Designing a minibinder for a SpoVT-AbrB domain protein

The target is a SpoVT-AbrB domain-containing protein from Planctomycetota, or possibly one domain of it. Its site combines a glycine-rich strand with neighbouring strands, loops and helices.

Target sequence: MRYIEMTGHALMSIVEPGEVPPEQIQRAGLTEGCLVRVNEQGDIEVRRHDRWELIGGLVGGFGPRAERASGRTWA

Starting binder, 86 residues: SLAEAMKTAEQVLDHVDDALDELENQPDPDEDIENFLKLLNEEAAEVKELMKAEDVENLTAMLKILKLSAIDALIHIQDREIAAAQ

This is the structural model for those sequences.
């Protein structure tokens, strides 16, 4: 499975309404400098100390969004 | 476009099938597990109807709802597994 890593701030610049529940924004600390990743299915995970935790999902058209926001390509 | 929406729908439905499998394999299902099973099946059925109708705008909106519902279900499972490990 390929992933694109980015900051929580970069993720917030590309999410559309409903793609990350507001509760998960706070729980994950997306505005506080966390590390996130998006997979080819659009799943959004946040890096915890010892694991990746699922927090949301992008739907449709997200590949170019994720590449532009992160400055990376799918790996 | 309709083709892009249909491709997204197939991907979301495949992910929902995986989520349904995980929900069905949960030990000691609680009321929330049963509610998620019902919700995902109902929302997936609505997506399939919108695909048949080729209603791109409503399909796109419903796909976001369905994907989020599947994510909520998987987060619930994740939380159960974390609690069981404590």
């Amino acid at each position: 499975m390929r992933y694109i890593e980015m900051t929580g701030h970069a993720l917030m610049s590309i999410v559309e309404p409903g793609e990350v529940p507001p509760e998960q924004i706070q729980r994950a600390g997306l505005t506080e400098g966390c590390l996130v990743r998006v997979n080819e299915q659009g799943d959004i995970e946040v890096r915890r100390h010892d694991r990746w935790e699922l927090i949301g999902g992008l739907v449709g058209g997200f590949g170019p969004r994720a590449e532009r926001a992160s400055g990376r390509t799918w790996a | 476009s309709l083709a892009e929406a249909m491709k997204t729908a197939e991907q979301v439905l495949d992910h929902v099938d995986d989520a349904l499998d995980e929900l069905e394999n949960q030990p000691d299902p609680d009321e929330d597990i049963e509610n998620f099973l019902k919700l995902l099946n109902e929302e997936a059925a609505e997506v399939k109807e919108l695909m048949k109708a080729e209603d791109v705008e409503n399909l796109t909106a419903m796909l976001k709802i369905l994907k989020l519902s599947a994510i909520d279900a998987l987060i619930h499972i994740q939380d159960r597994e974390i609690a069981a490990a404590q």

The binder initially lays its third helix across target L54 to G57, with salt bridges to target E16, R27 and D43. Every structure and binding effect here is computed rather than measured. Substitutions always refer to the binder, and the parent sequence is the best design so far.

1. Q: Binder I71, in helix 3, rests on target L54, G56 and G57. So, I71Y: good idea or bad idea for binding? A: Good idea; predicted affinity rises, and Y71 is kept. Tyrosine preserves those contacts and hydrogen-bonds to the side chain and backbone of target D43, which probably explains the gain. Binder K67 meanwhile trades its salt bridge with target D43 for a hydrogen bond to the target's L58 backbone.

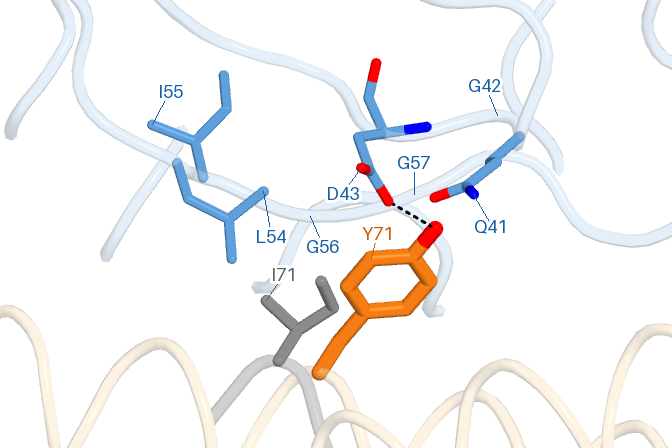
I71Y beside target D43, L54, G56 and G57, with the old side chain gray, the new one orange and target residues blue. In every panel, a dashed line is a polar contact in that particular model; the discussion ignores those that don't recur across predictions.

2. Q: Binder L74, a turn further along, leans on target L54. What happens to binding with L74I? A: Predicted binding deteriorates, so L74 stays. Isoleucine still meets target L54, and binder L68 gains contact with target E19, so the contacts do not explain the loss.

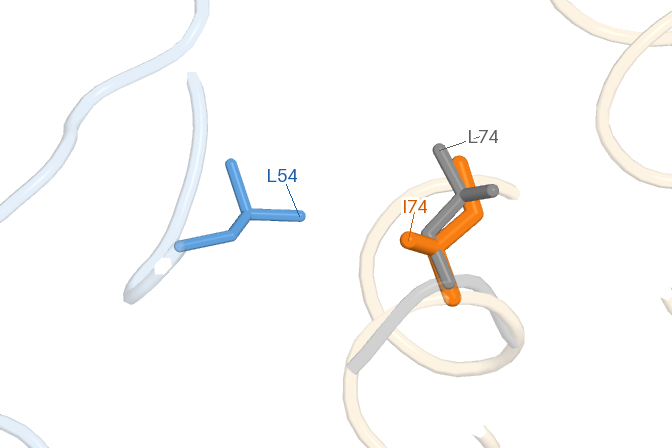
L74I beside target L54.

3. Q: Binder Q11, in helix 1, has no lasting contact with the target. Would Q11R outcompete the parent sequence? A: Plausibly not; they look evenly matched in the prediction, and Q11 stays. Arginine finds no partner either, which may be why, although binder L74 loses touch with target L54.

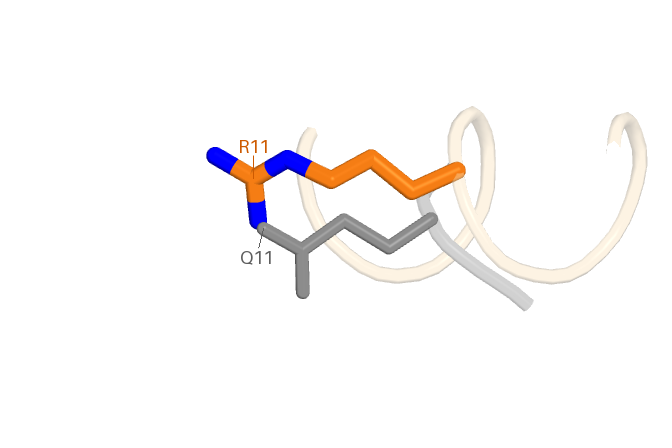
Q11R, with no target residue near enough to draw.

4. Q: Binder I33, in helix 2, makes no consistent target contact, while Y71 bonds to target D43. With I33L/Y71F, does the binder become less sticky? A: Yes, it is predicted to be far less sticky, and the pair is dropped. No reliable bound arrangement emerges. Losing the tyrosine hydroxyl is a plausible cause, but I33L could also disturb the binder's fold.

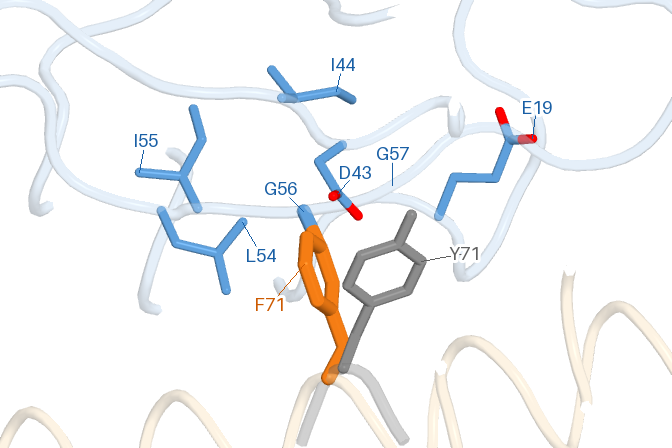
Y71F among target D43, L54, G56 and G57.

5. Q: In helix 3, binder K64 grazes target V59, while binder K67 lies against it and bonds to the backbone of target Q41 and L58. How does K64P/K67W change affinity? A: It raises predicted affinity greatly, and both are kept. W67 covers target G57, L58 and V59 and hydrogen-bonds to the G57 backbone, whereas P64 only brushes target P17 and G18. Binder I75 gains target P21, and binder D72 nears target E23. Binder Y71 loses its packing and backbone bond with target D43, and binder L74 leaves target L54. A broad ring lying over exposed backbone probably helps, though neither substitution is tested alone.

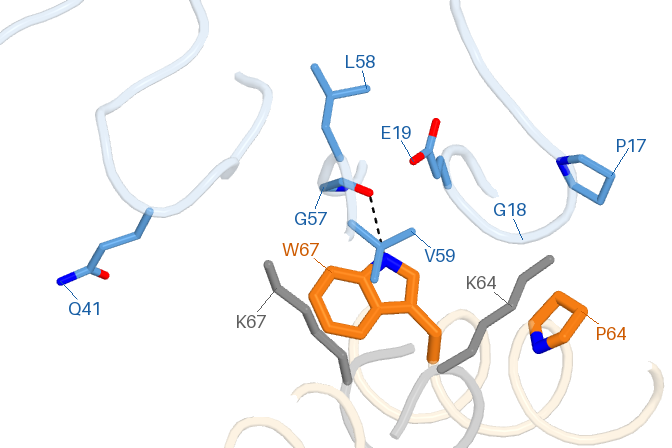
K64P/K67W with target P17, G18, G57, L58 and V59.

6. Q: Binder I75, in helix 3, nestles among target P21, Q24, L54 and I55. Is the I75V variant a stronger binder? A: No, it is predicted to be far weaker, so I75 stays. The variant cannot be placed on the target with confidence. Valine is one carbon smaller and may underfill this largely nonpolar patch.

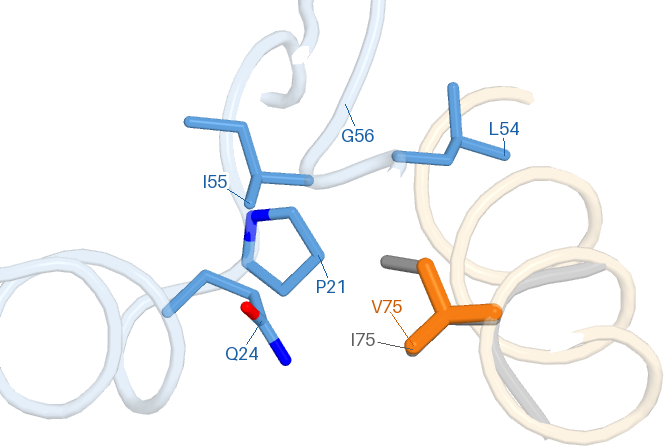
I75V laid onto the parent sequence's pose, near target P21, Q24, L54 and I55.

7. Q: In helix 1, binder Q11 now bonds to the backbone of target G60, while binder H15 has no regular partner. Q11R/H15K: good idea or bad idea? A: Good idea; computed affinity rises, and both are kept. R11 hydrogen-bonds to the backbone of target Q41, L58 and V59 and lies against target V59 and F62. K15 forms a salt bridge with target D43, and binder L74 regains target L54. Since Q11R was neutral earlier, the gain may come from K15, from an altered interface that now suits arginine, or from both.

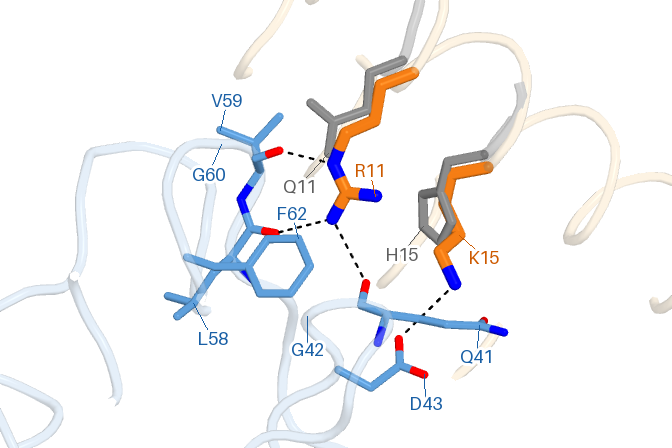
Q11R/H15K with target Q41, D43, L58, V59 and F62.

8. Q: Binder E57, in helix 3, does not engage the target. What happens when the binder carries E57K? A: Modelled binding stays level, and E57 remains. Lysine makes no lasting contact either, so the charge reversal is probably too remote to matter.

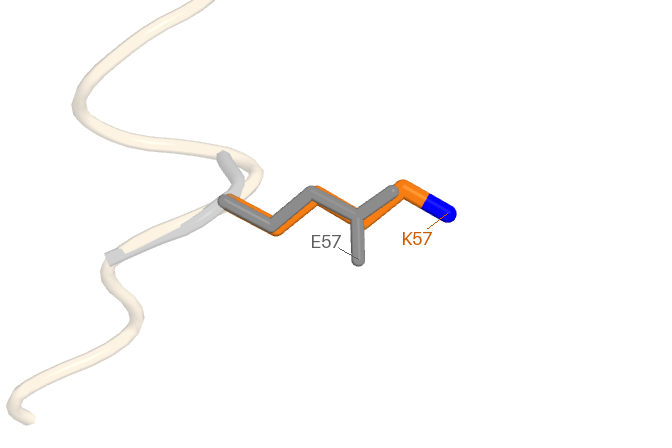
E57K, with no target residue within drawing range.

9. Q: Binder P64 skims target P17 and G18. Would P64I outcompete the parent sequence? A: Plausibly not; the prediction is roughly a tie, and P64 stays. Isoleucine skims the same residues. Proline thus seems dispensable, which hints that W67 drives the gain in trial 5.

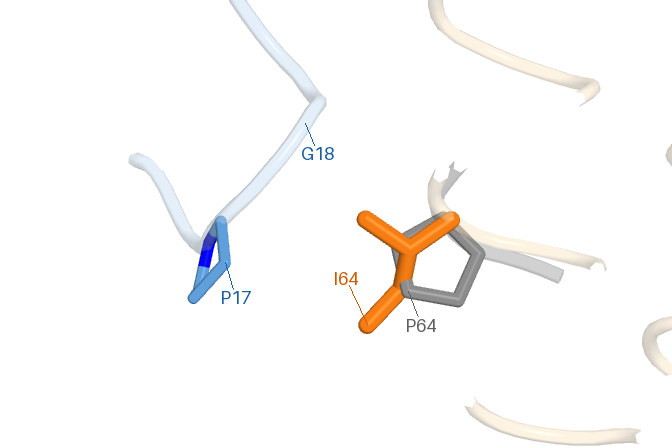
P64I beside target P17 and G18.

10. Q: Binder D72, in helix 3, sits near target E23, another negative charge. With D72S, does the binder become less sticky? A: No, it is predicted to become stickier, and S72 is kept. Serine only grazes target P21, and binder L74 slips off target L54 again, so relief of charge repulsion is the likely benefit.

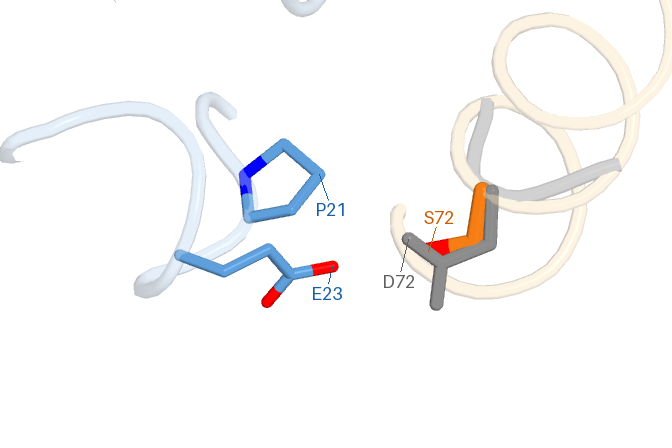
D72S beside target P21 and E23.

11. Q: Binder I75 sits among target P21, Q24, L54 and I55, and binder I82, late in helix 3, meets target R51 and E53. How does I75Q/I82E change affinity? A: It lowers predicted affinity sharply, and both are discarded. Q75 only brushes target Q24 and L54. E82 forms a salt bridge with target R51, but binder D79 loses its own with target R27, and binder W67 and Q78 lose some packing. A polar residue at 75 probably suits the patch poorly, though E82 may share the blame.

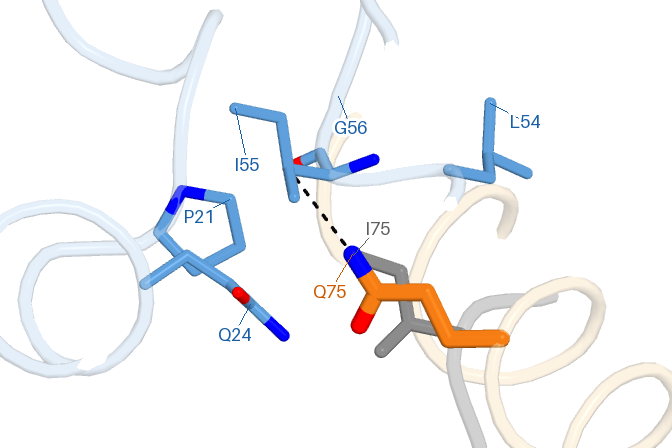
I75Q among target P21, Q24, L54 and I55.

12. Q: Binder V12, in helix 1, just reaches target V59, and binder Y71 still bonds to target D43. Is V12F/Y71L a stronger binder? A: No, it is modelled as far weaker, and the parent sequence stands. F12 presses on target V59, which binder R11 no longer packs against, and binder L68 loses target G18 and P21. L71 contacts target P21, L54 and G56, without the bond to target D43. That missing bond, or crowding by F12, could be responsible.

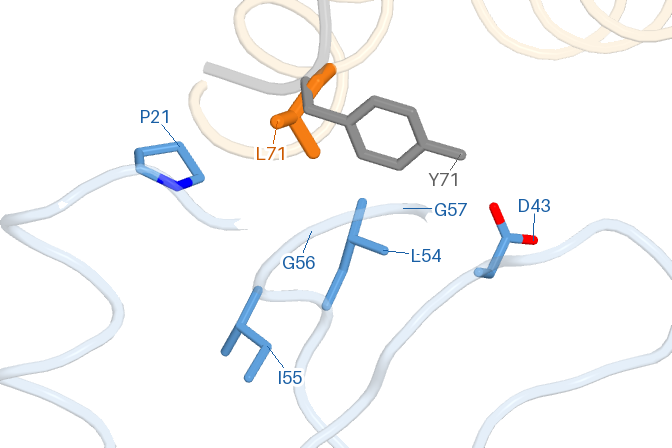
Y71L among target P21, D43, L54 and G56.

13. Q: Binder T8, in helix 1, lightly touches target V59, as binder P64 does target P17 and G18. T8S/P64M: good idea or bad idea? A: Bad idea; predicted binding drops, and neither is kept. M64 settles against target G18 and V59, while S8 loses contact. Added packing is evidently no guarantee, and either substitution could be at fault.

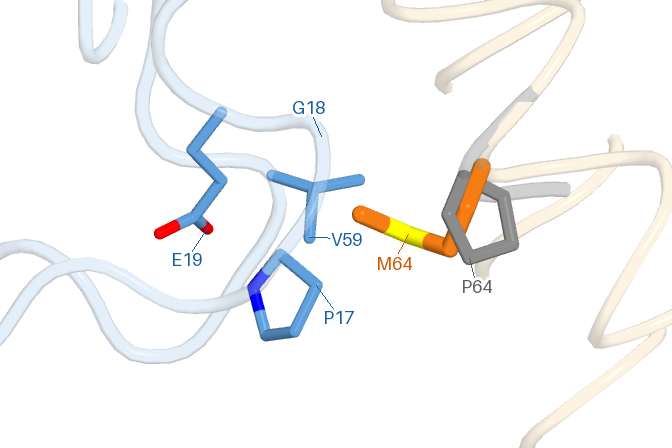
P64M near target P17, G18 and V59.

14. Q: Binder I82 lies along target R51 and E53. What happens to binding with I82L? A: It is expected to stay level, and I82 remains. Leucine makes the same contacts, suggesting that the exact branching matters little here.

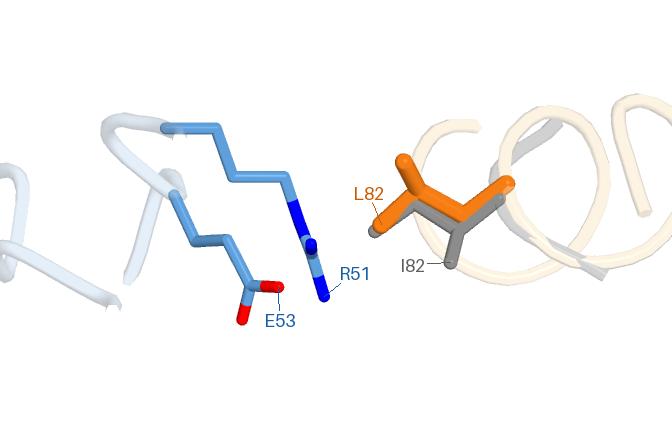
I82L beside target R51 and E53.

15. Q: Binder V12 grazes target V59, while binder Y71 spans target L54, G56 and G57 and bonds to target D43. Would V12I/Y71V outcompete the parent sequence? A: No, it is predicted to lose badly and is set aside. I12 rests against target V59, V71 reaches only target P21 and G56, and binder W67 loses target E19. Every variant that removes Y71 fares far worse, which implicates the tyrosine, although each carries a second substitution.

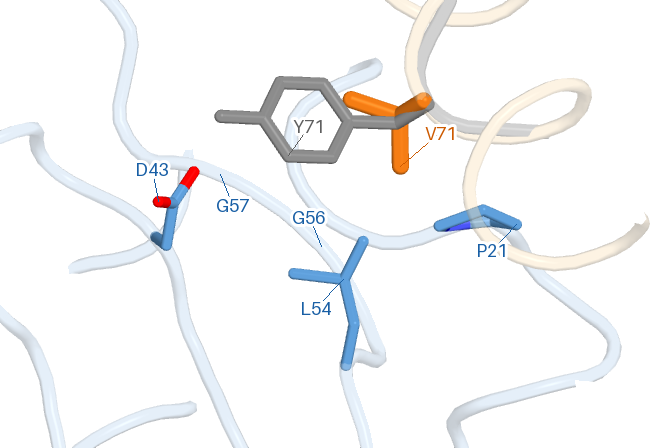
Y71V near target P21, D43, L54 and G56.

16. Q: Binder L68, in helix 3, rests on target G18 and P21. With L68M, does the binder become less sticky? A: No, it is about equally sticky in the prediction, and L68 stays. Methionine touches the same residues, probably serving as a similar nonpolar surface.

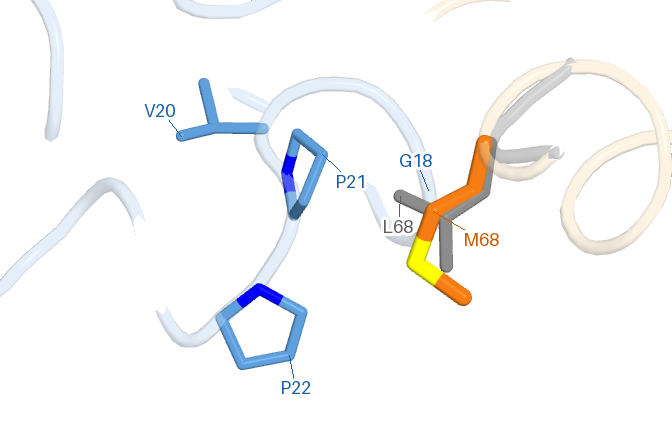
L68M beside target G18, V20, P21 and P22.

17. Q: Binder L68 meets target G18 and P21, and binder I82 meets target R51 and E53. How does L68N/I82L change affinity? A: It leaves computed affinity about unchanged, and neither is adopted. N68 keeps the loop contacts, while L82 retains only target R51. Position 68 seems to tolerate a polar side chain too.

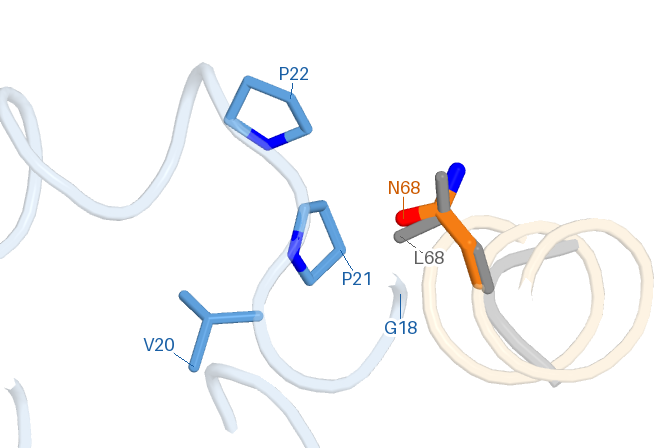
L68N beside target G18, V20, P21 and P22.

The best design comes from trial 10 and carries Q11R/H15K/K64P/K67W/I71Y/D72S. It is predicted to bind far better than the starting binder, with a confidently modelled interface.

Final sequence: SLAEAMKTAERVLDKVDDALDELENQPDPDEDIENFLKLLNEEAAEVKELMKAEDVENLTAMLPILWLSAYSALIHIQDREIAAAQ

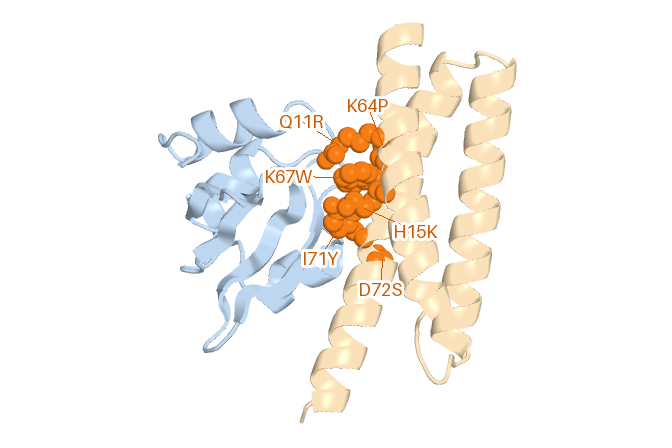
The final complex, with the target pale blue, the binder pale orange and side chains that differ from the start as orange spheres.

What does this target want? The predictions favor a helix bearing aromatic residues over the target's glycine-rich strand: tryptophan at binder position 67, bonding to the backbone of target G57, and tyrosine at 71, bonding to target D43. They also favor isoleucine at 75, against target P21, Q24, L54 and I55. From helix 1, binder R11 and K15 together supply backbone hydrogen bonds and a salt bridge. Binder Q78 bonds to the backbone of target L54 and binder D79 pairs with target R27, though neither position is varied.

The predictions favor neutral serine over an acid at binder position 72, near target E23, and leucine over isoleucine at 74. Binder positions 57, 68 and 82 tolerate some change, and 64 accepts isoleucine. Above all, the predictions argue against shrinking binder I75 and, on the evidence of paired substitutions, against making it polar or giving up Y71.